# Nanobody variants against an Acinetobacter protein

The target is a type I secretion C-terminal target domain-containing protein from Acinetobacter, and the sequence shown may be one domain of it. The site spans several loops, part of a strand and a helical stretch.

Target sequence: MEATVTDKVGNDQFNTKAGIDTVIYKVLDQADATGGNGHDTWNDFNSSVGDKVNIKALLQGQNVNQSNIDQFVSVKSDGKGNTVISIDRDGTGSKFGDKVELLTLKNTDVTLQDLIDHNQLLY

The binder is a 117-residue nanobody, starting from: EVQLVESGGGLVQPGRSLTLSCAASGSDISDRFVGWYRQAPGKQRELVAAIYGDKINYADSVKGRFTISRDNAKNSIYLQMNSLRPEDTALYYCARILNGNFTAAYWGQGTQVTVSS

Computed backbone of the complex, before any changes:
């Protein structure tokens, strides 16, 4: 079962239940570094049930693949037991600066490669 | 991708000790959630011990007897098993733990521990 796409600006909280959920990021503000989505928190992201983060729309127009995705996305621990996904929508381009925080996965310890390996980051 | 290799299993008498080792390659596990699981014949795989953040969790059946530890310089984790009992006989696995609910991934092949007189 797929979670509802967050279309609102601001910092949202996601609480999904059992099942496979996908949070889909759309471009709400083309000029904004997060596409107008702010920095959200997913409180119960579940790697064992295949929850997904879909950032494909935020990276539209870019030729993103496994060899260059680290120019667009970083996935780092926050040092508090959570994982933060950050995005630069044009990678090495000049429209956006450094990567900005998009989504915090609470109580989660994954790398970018973990998400790719498990088909949990769609780009 | 991370590869985990367990070692240190064997046949031991009840009451003796063993230390299991898990060496990681392909990724640094220094700050990662990690743990030991075991599966006895005919039973489901169960969590034995986990390091997750600054916390450690032990299964009730091993608390006080087993100690999980980490050596960041060797990119390794260990399980010190004291006062071994026949019911500790199992295939022991090292794994990455992906969340605070102890979802595990990147299983090693396991190392067999057999406790028998």
């Amino acid at each position: 079962m797929e979670a509802t796409v967050t279309d609102k600006v601001g910092n949202d909280q996601f609480n999904t239940k059992a099942g496979i959920d996908t949070v889909i990021y759309k471009v709400l503000d083309q000029a904004d570094a997060t596409g107008g989505n702010g920095h959200d928190t997913w409180n119960d992201f579940n790697s064992s049930v295949g929850d997904k983060v879909n950032i494909k729309a935020l990276l539209q127009g870019q030729n993103v693949n496994q060899s260059n995705i680290d120019q667009f996305v970083s996935v780092k621990s926050d040092g508090k037991g959570n994982t933060v996904i950050s995005i630069d929508r044009d990678g090495t381009g000049s429209k956006f600066g450094d990567k900005v925080e998009l989504l915090t996965l609470k109580n989660t310890d994954v790398t970018l490669q973990d998400l790719i390996d498990h088909n949990q980051l769609l780009y | 991708e991370v590869q985990l290799v367990e070692s240190g299993g064997g046949l031991v008498q009840p009451g003796r000790s063993l230390t299991l080792s898990c060496a990681a390659s392909g990724s640094d596990i220094s700050d990662r959630f990690v743990g030991w699981y075991r599966q006895a014949p005919g039973k489901q795989r169960e969590l034995v011990a986990a390091i997750y953040g600054d916390k450690i969790n032990y299964a009730d059946s091993v608390k006080g007897r087993f100690t999980i530890s980490r050596d960041n310089a060797k990119n390794s984790i260990y399980l010190q098993m004291n006062s071994l009992r026949p019911e500790d006989t199992a295939l022991y696995y090292c794994a990455r733990i992906l969340n605070g609910n102890f979802t595990a991934a990147y299983w090693g092949q396991g190392t067999q521990v057999t406790v028998s007189s």

All structures and effects here come from computational prediction rather than measurement, so real binding may differ. Numbering is sequential along each chain and follows no antibody scheme. Every swap is in the binder, and each design is built from and compared with the reference, the best design so far.

## The CDR1 and CDR3 contacts

What does G100A + Y106F do in CDR3?

Result: The ranking hardly moves. A100 keeps the backbone hydrogen bond to target N107 and adds packing against it. F106 loses tyrosine's hydrogen bond to target D114 and its packing on D114 and H118, while binder E1 no longer lies near the like charge of target D117. Gains and losses may cancel, and the starting design remains the reference.

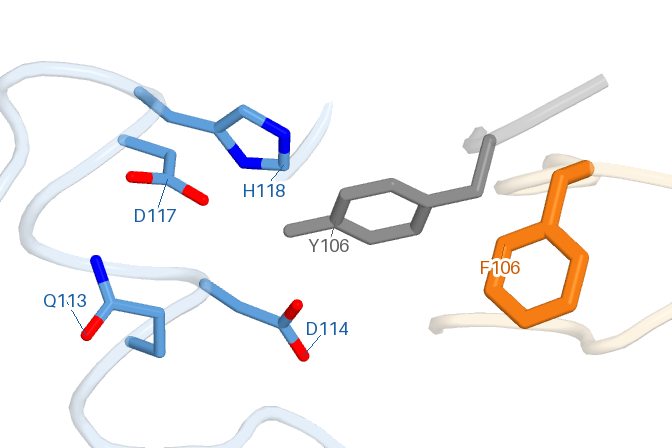
Y106F near target Q113, D114, D117 and H118, with the old side chain gray, the new one orange and the target's residues blue. Here and below, any dashes link polar atoms that lie close in one sampled model; only those that persist from model to model count as bonds in the text.

How does F33L fare in CDR1?

Result: It ranks worse. F33 rests against target G81 and D109 and hydrogen-bonds to D109 through its backbone. With leucine, the binder's placement becomes uncertain, so the broad aromatic ring may help seat the loop in this design.

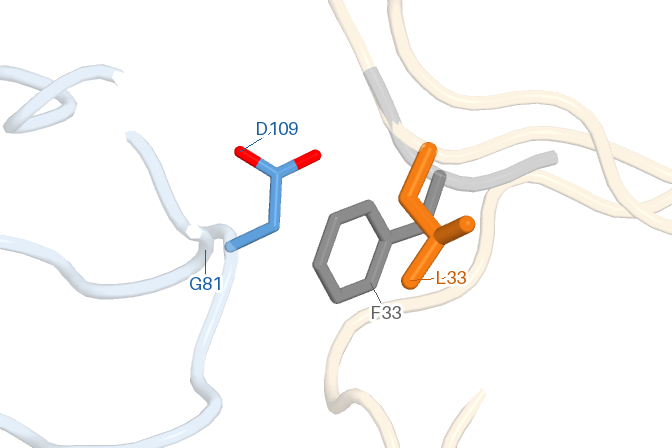
F33L beside target G81 and D109.

What about R32Y, one position earlier?

Result: This swap is predicted to impair binding severely. R32 forms a salt bridge with target D109, which neutral tyrosine cannot reproduce. The variant has no reliable pose, but the missing positive charge is a likely cause.

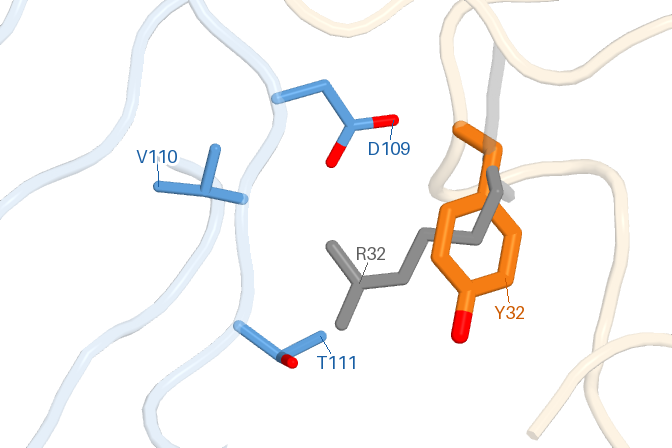
R32Y with target D109, V110 and T111.

What happens when F33P + R96S changes both loops?

Result: The design ranks far worse and cannot be placed with confidence. In the reference, F33 contacts target G81 and D109, while R96 hydrogen-bonds to the D109 backbone and forms a salt bridge with target D114. Proline constrains the backbone and lacks an amide hydrogen, and serine is short and uncharged, so either swap could be responsible.

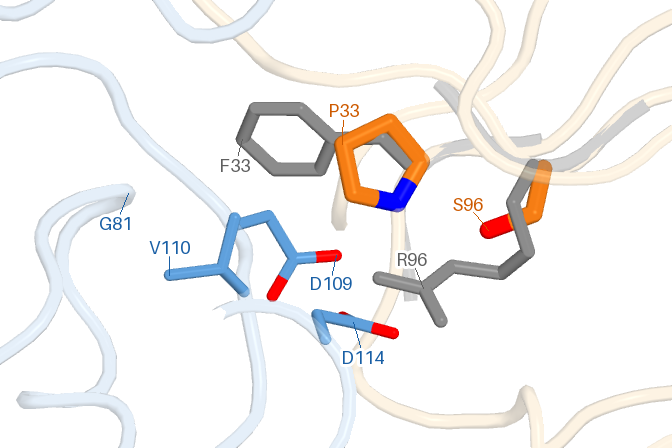
F33P + R96S laid onto the earlier design's pose, near target G81, D109, V110 and D114.

What does R96A do on its own?

Result: Affinity is expected to fall sharply. Alanine's methyl group can replace neither arginine's hydrogen bond to the target D109 backbone nor its salt bridge to D114. No dependable pose emerges, which suggests that R96 anchors CDR3 across the target's loop and helix.

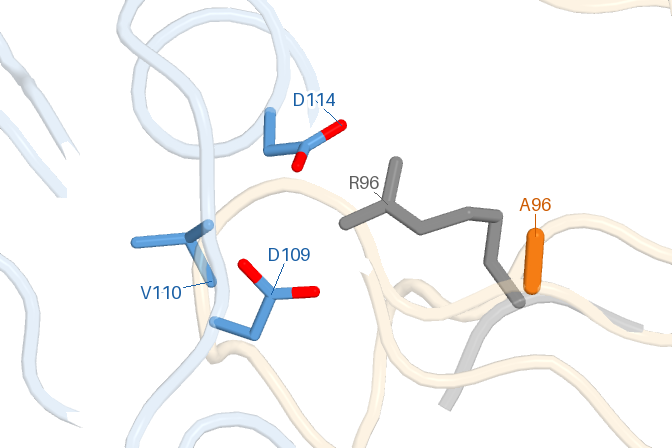
R96A laid onto the earlier design's pose, with target D109, V110 and D114.

How does a change of branching, L98I, affect CDR3?

Result: Predicted binding is about the same. I98 preserves the backbone hydrogen bond with target D109 and the packing on V110, and also touches target N46. Either hydrophobic shape appears to fit, and the reference keeps leucine.

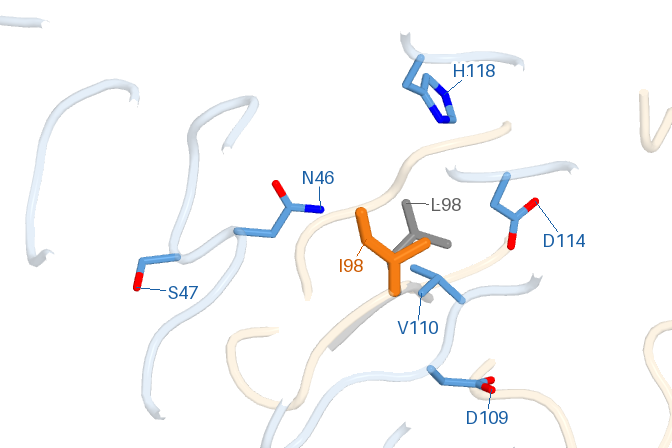
L98I among target N46, S47, D109, V110, D114 and H118.

What follows from Y106N, opposite the target's helix?

Result: The design ranks level with the reference. Tyrosine's contacts with target D114 and H118 disappear, and the shorter asparagine finds no lasting partner. Binder E1 also ceases to sit near target D117, so relief of charge repulsion may offset the loss.

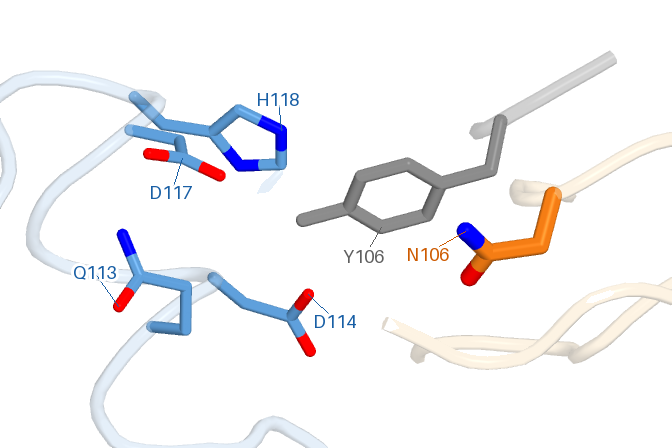
Y106N facing target Q113, D114, D117 and H118.

How does the pair F33L + T103Q compare?

Result: It is expected to reduce affinity greatly. F33 lies against target G81 and D109, and T103 in CDR3 against target S48, but the variant's contacts are too uncertain to read. The drop exceeds that for F33L alone, suggesting that the longer, polar glutamine adds a penalty.

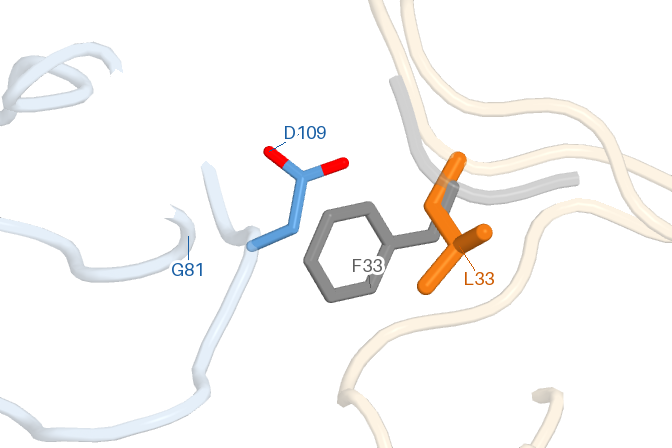
The F33L swap of this pair, beside target G81 and D109.

## The far end of CDR3 and the aspartate contacts

What does removing a methyl group with A105G do?

Result: The design ranks better and becomes the reference. A105 only grazes target H118, whereas G105 hydrogen-bonds to it through the backbone. Glycine's small size and flexibility may let CDR3 settle closer to the helix. Elsewhere, binder Y52 gains packing on target D109, binder F33 leaves target G81, and binder E1 is no longer close to target D117.

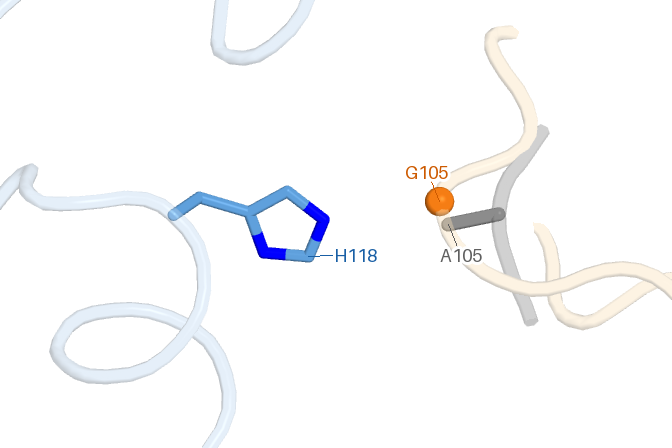
A105G next to target H118.

With G105 in place, what is the effect of F33H + R96N?

Result: A large loss of binding is predicted, and the pose is uncertain. In the reference, F33 packs against target D109 and hydrogen-bonds to it, while R96 now forms salt bridges with both D109 and D114. Losing that charge fits the earlier results at position 96, although the more polar histidine at 33 may contribute.

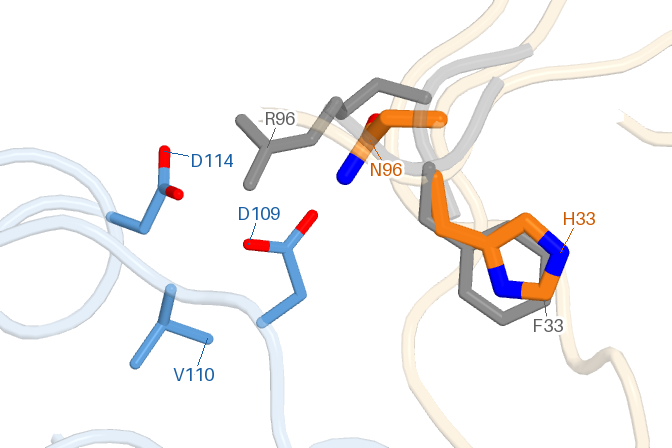
F33H + R96N laid onto the earlier design's pose, near target D109, V110 and D114.

What comes of trading a hydroxyl for a methyl with T103V?

Result: The swap is predicted to improve binding and is carried forward. T103 only brushes target N46 in the reference, while V103 lightly touches N46, S47, S48 and V49. A compact, nonpolar side chain may suit this target loop, though such faint contacts do not fully explain the gain.

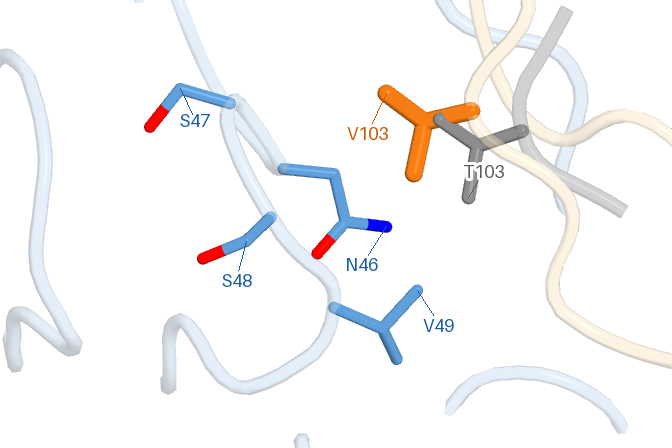
T103V along target N46, S47, S48 and V49.

How does G105Q fare against the helix?

Result: It ranks far worse. G105 hydrogen-bonds to target H118 through its backbone, and with glutamine the model finds no convincing placement. A long side chain plausibly obstructs that close approach.

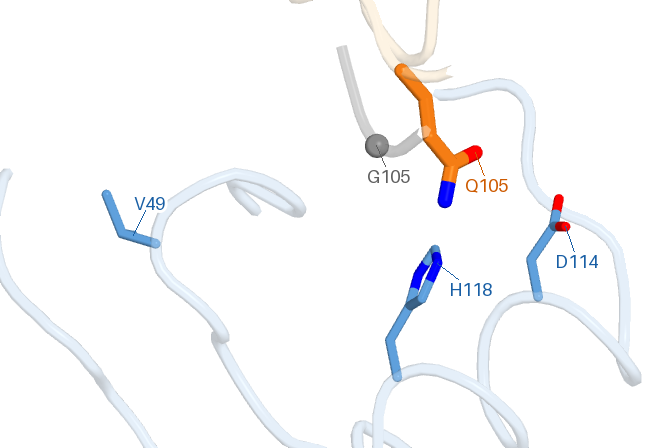
G105Q near target V49, D114 and H118.

What happens with R96H + Y106N, both in CDR3?

Result: The pair is expected to reduce affinity sharply and leaves the pose unresolved. Histidine is shorter than arginine and mostly neutral, so it is unlikely to bridge target D109 and D114. Y106 also has more to lose by now, since it hydrogen-bonds to target D114 and D117 and packs against both and H118. The two effects cannot be separated.

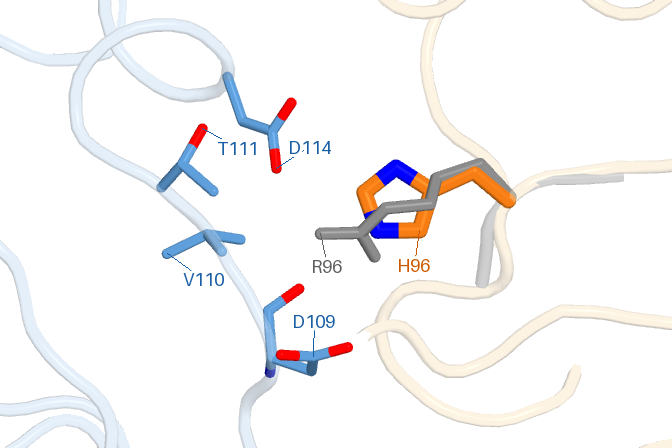
R96H from this pair, laid onto the earlier design's pose, with target D109, V110, T111 and D114.

## The flanks of the site, from target G81 to H118

What does Y52F + G100F do across CDR2 and CDR3?

Result: Expected affinity is little changed, and neither swap is kept. F100 retains the backbone hydrogen bond with target N107 and adds packing on G81 and N107. Binder Y52 touches both target G81 and D109 in this reference, but F52 touches only D109. One swap may offset the other, or both may matter little.

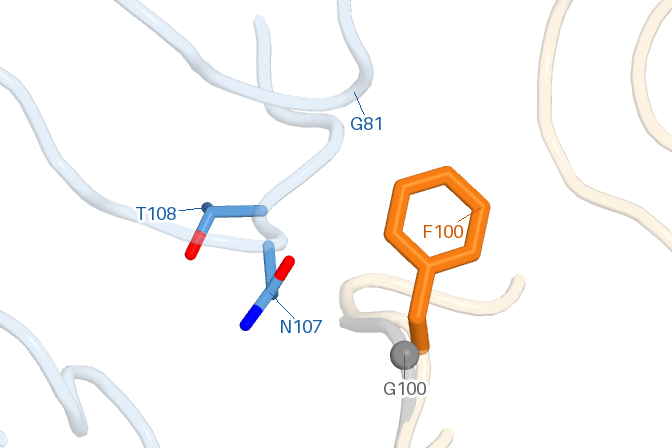
G100F beside target G81, N107 and T108.

How does a positive charge fare with Y106K?

Result: The design ranks far worse. Despite the nearby acidic residues, lysine makes no stable contact, and tyrosine's interactions with target D114, D117 and H118 vanish. Target D109 loses its packing with binder Y52 and its salt bridge with R96, and binder N99 loses a hydrogen bond to the target N46 backbone. Binder F33 regains contact with target G81. Since phenylalanine and asparagine are tolerated in the starting background, the cost may reflect lysine itself or tyrosine's larger role in this reference.

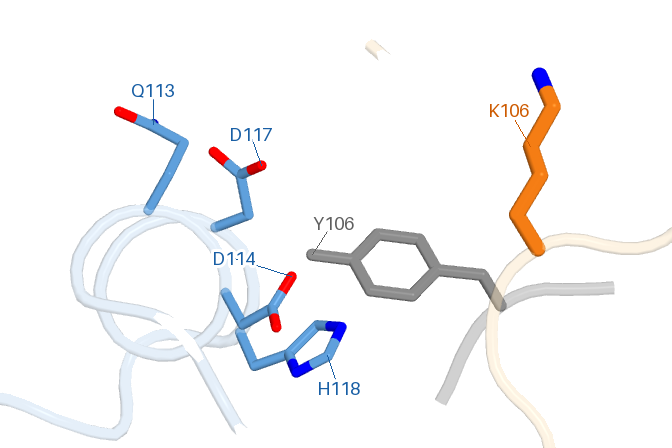
Y106K opposite target Q113, D114, D117 and H118.

What is the outcome of F33L + G100F?

Result: This pair is expected to enhance affinity and becomes the reference. L33 keeps the backbone hydrogen bond and packing with target D109. F100 adds packing on target G81 and N107 while preserving the backbone bond to N107, and binder R32 gains contact with target T111.

Neither swap can take the credit alone, as F33L ranks worse in the starting design and G100F brings no gain alongside Y52F. One possibility is that a ring at 33 becomes dispensable once F100 covers target G81.

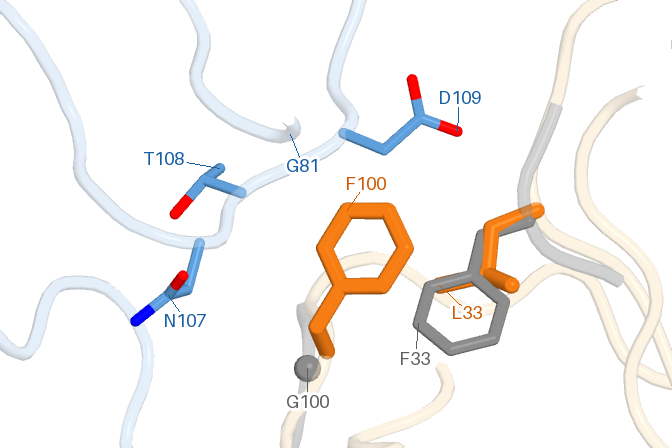
F33L + G100F with target G81, N107, T108 and D109.

Where does F100M + G105A place?

Result: Binding is predicted to be much weaker. M100 maintains phenylalanine's contacts with target G81 and N107, but A105 loses the backbone hydrogen bond to target H118 and barely reaches it. Packing is also lost between binder L98 and target V49 and between binder Y106 and target D117, though binder Y52 gains contact with target G81. These changes and the earlier A105G result point toward alanine, without clearing methionine.

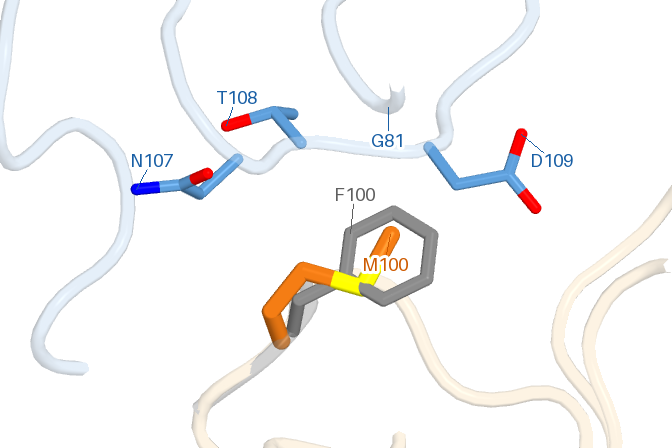
F100M near target G81, N107, T108 and D109.

What does Y52F + G105S change?

Result: It ranks worse. S105 hydrogen-bonds to target H118 and packs against it, in place of glycine's backbone bond. Binder Y52 skims target S77 and D109, and F52 only D109. The contacts do not clearly explain the drop. A preference for glycine would fit the other swaps at 105, but Y52F may share the cost.

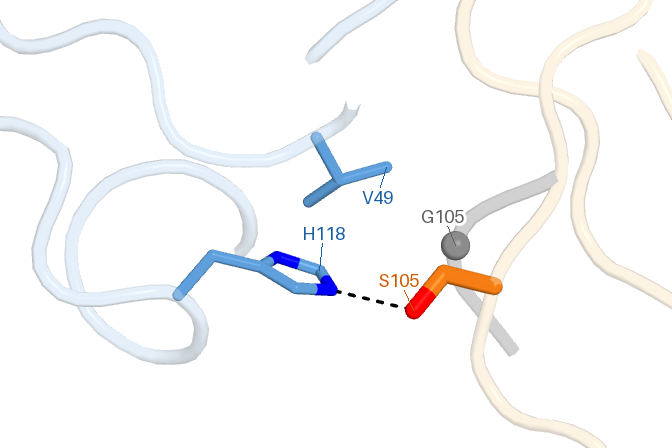
G105S beside target V49 and H118.

## The whole interface

The best design overall carries F33L + G100F + T103V + A105G. It ranks far better than the start, and its interface is predicted with confidence.

Final sequence: EVQLVESGGGLVQPGRSLTLSCAASGSDISDRLVGWYRQAPGKQRELVAAIYGDKINYADSVKGRFTISRDNAKNSIYLQMNSLRPEDTALYYCARILNFNFVAGYWGQGTQVTVSS

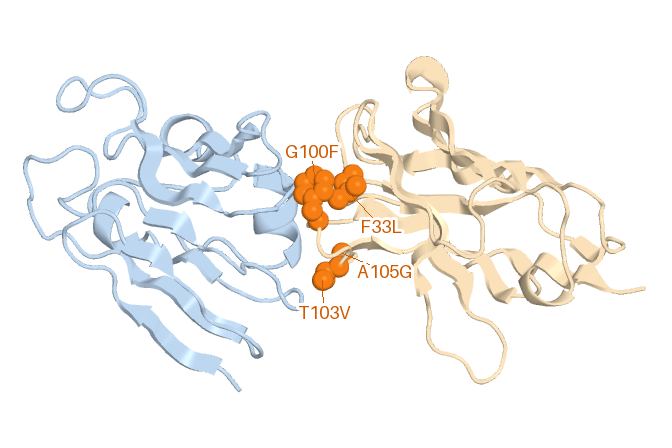
The final complex, with the target pale blue, the binder pale orange and the side chains that differ from the start as orange spheres.

What does this target want from a binder?

The predictions favor arginine at binder positions 32 and 96, with R32 pairing with target D109 and R96 spanning D109 and D114. Around them lie hydrogen bonds involving the backbone: binder L33 and L98 to target D109, N99 to target N46, and F100 to target N107.

At the target's helix, they favor glycine at binder 105, whose backbone reaches H118, and tyrosine at 106, which hydrogen-bonds to D114 and D117. Against the target's loops, they favor hydrophobic side chains: leucine or isoleucine at 98, a compact valine at 103, and leucine at 33 together with phenylalanine at 100.

The modelled results argue against replacing either arginine, adding a side chain at 105, or putting lysine at 106 merely because the surface is acidic. They also caution against carrying F33L into another design untested, since its predicted effect appears to depend on the residues around it.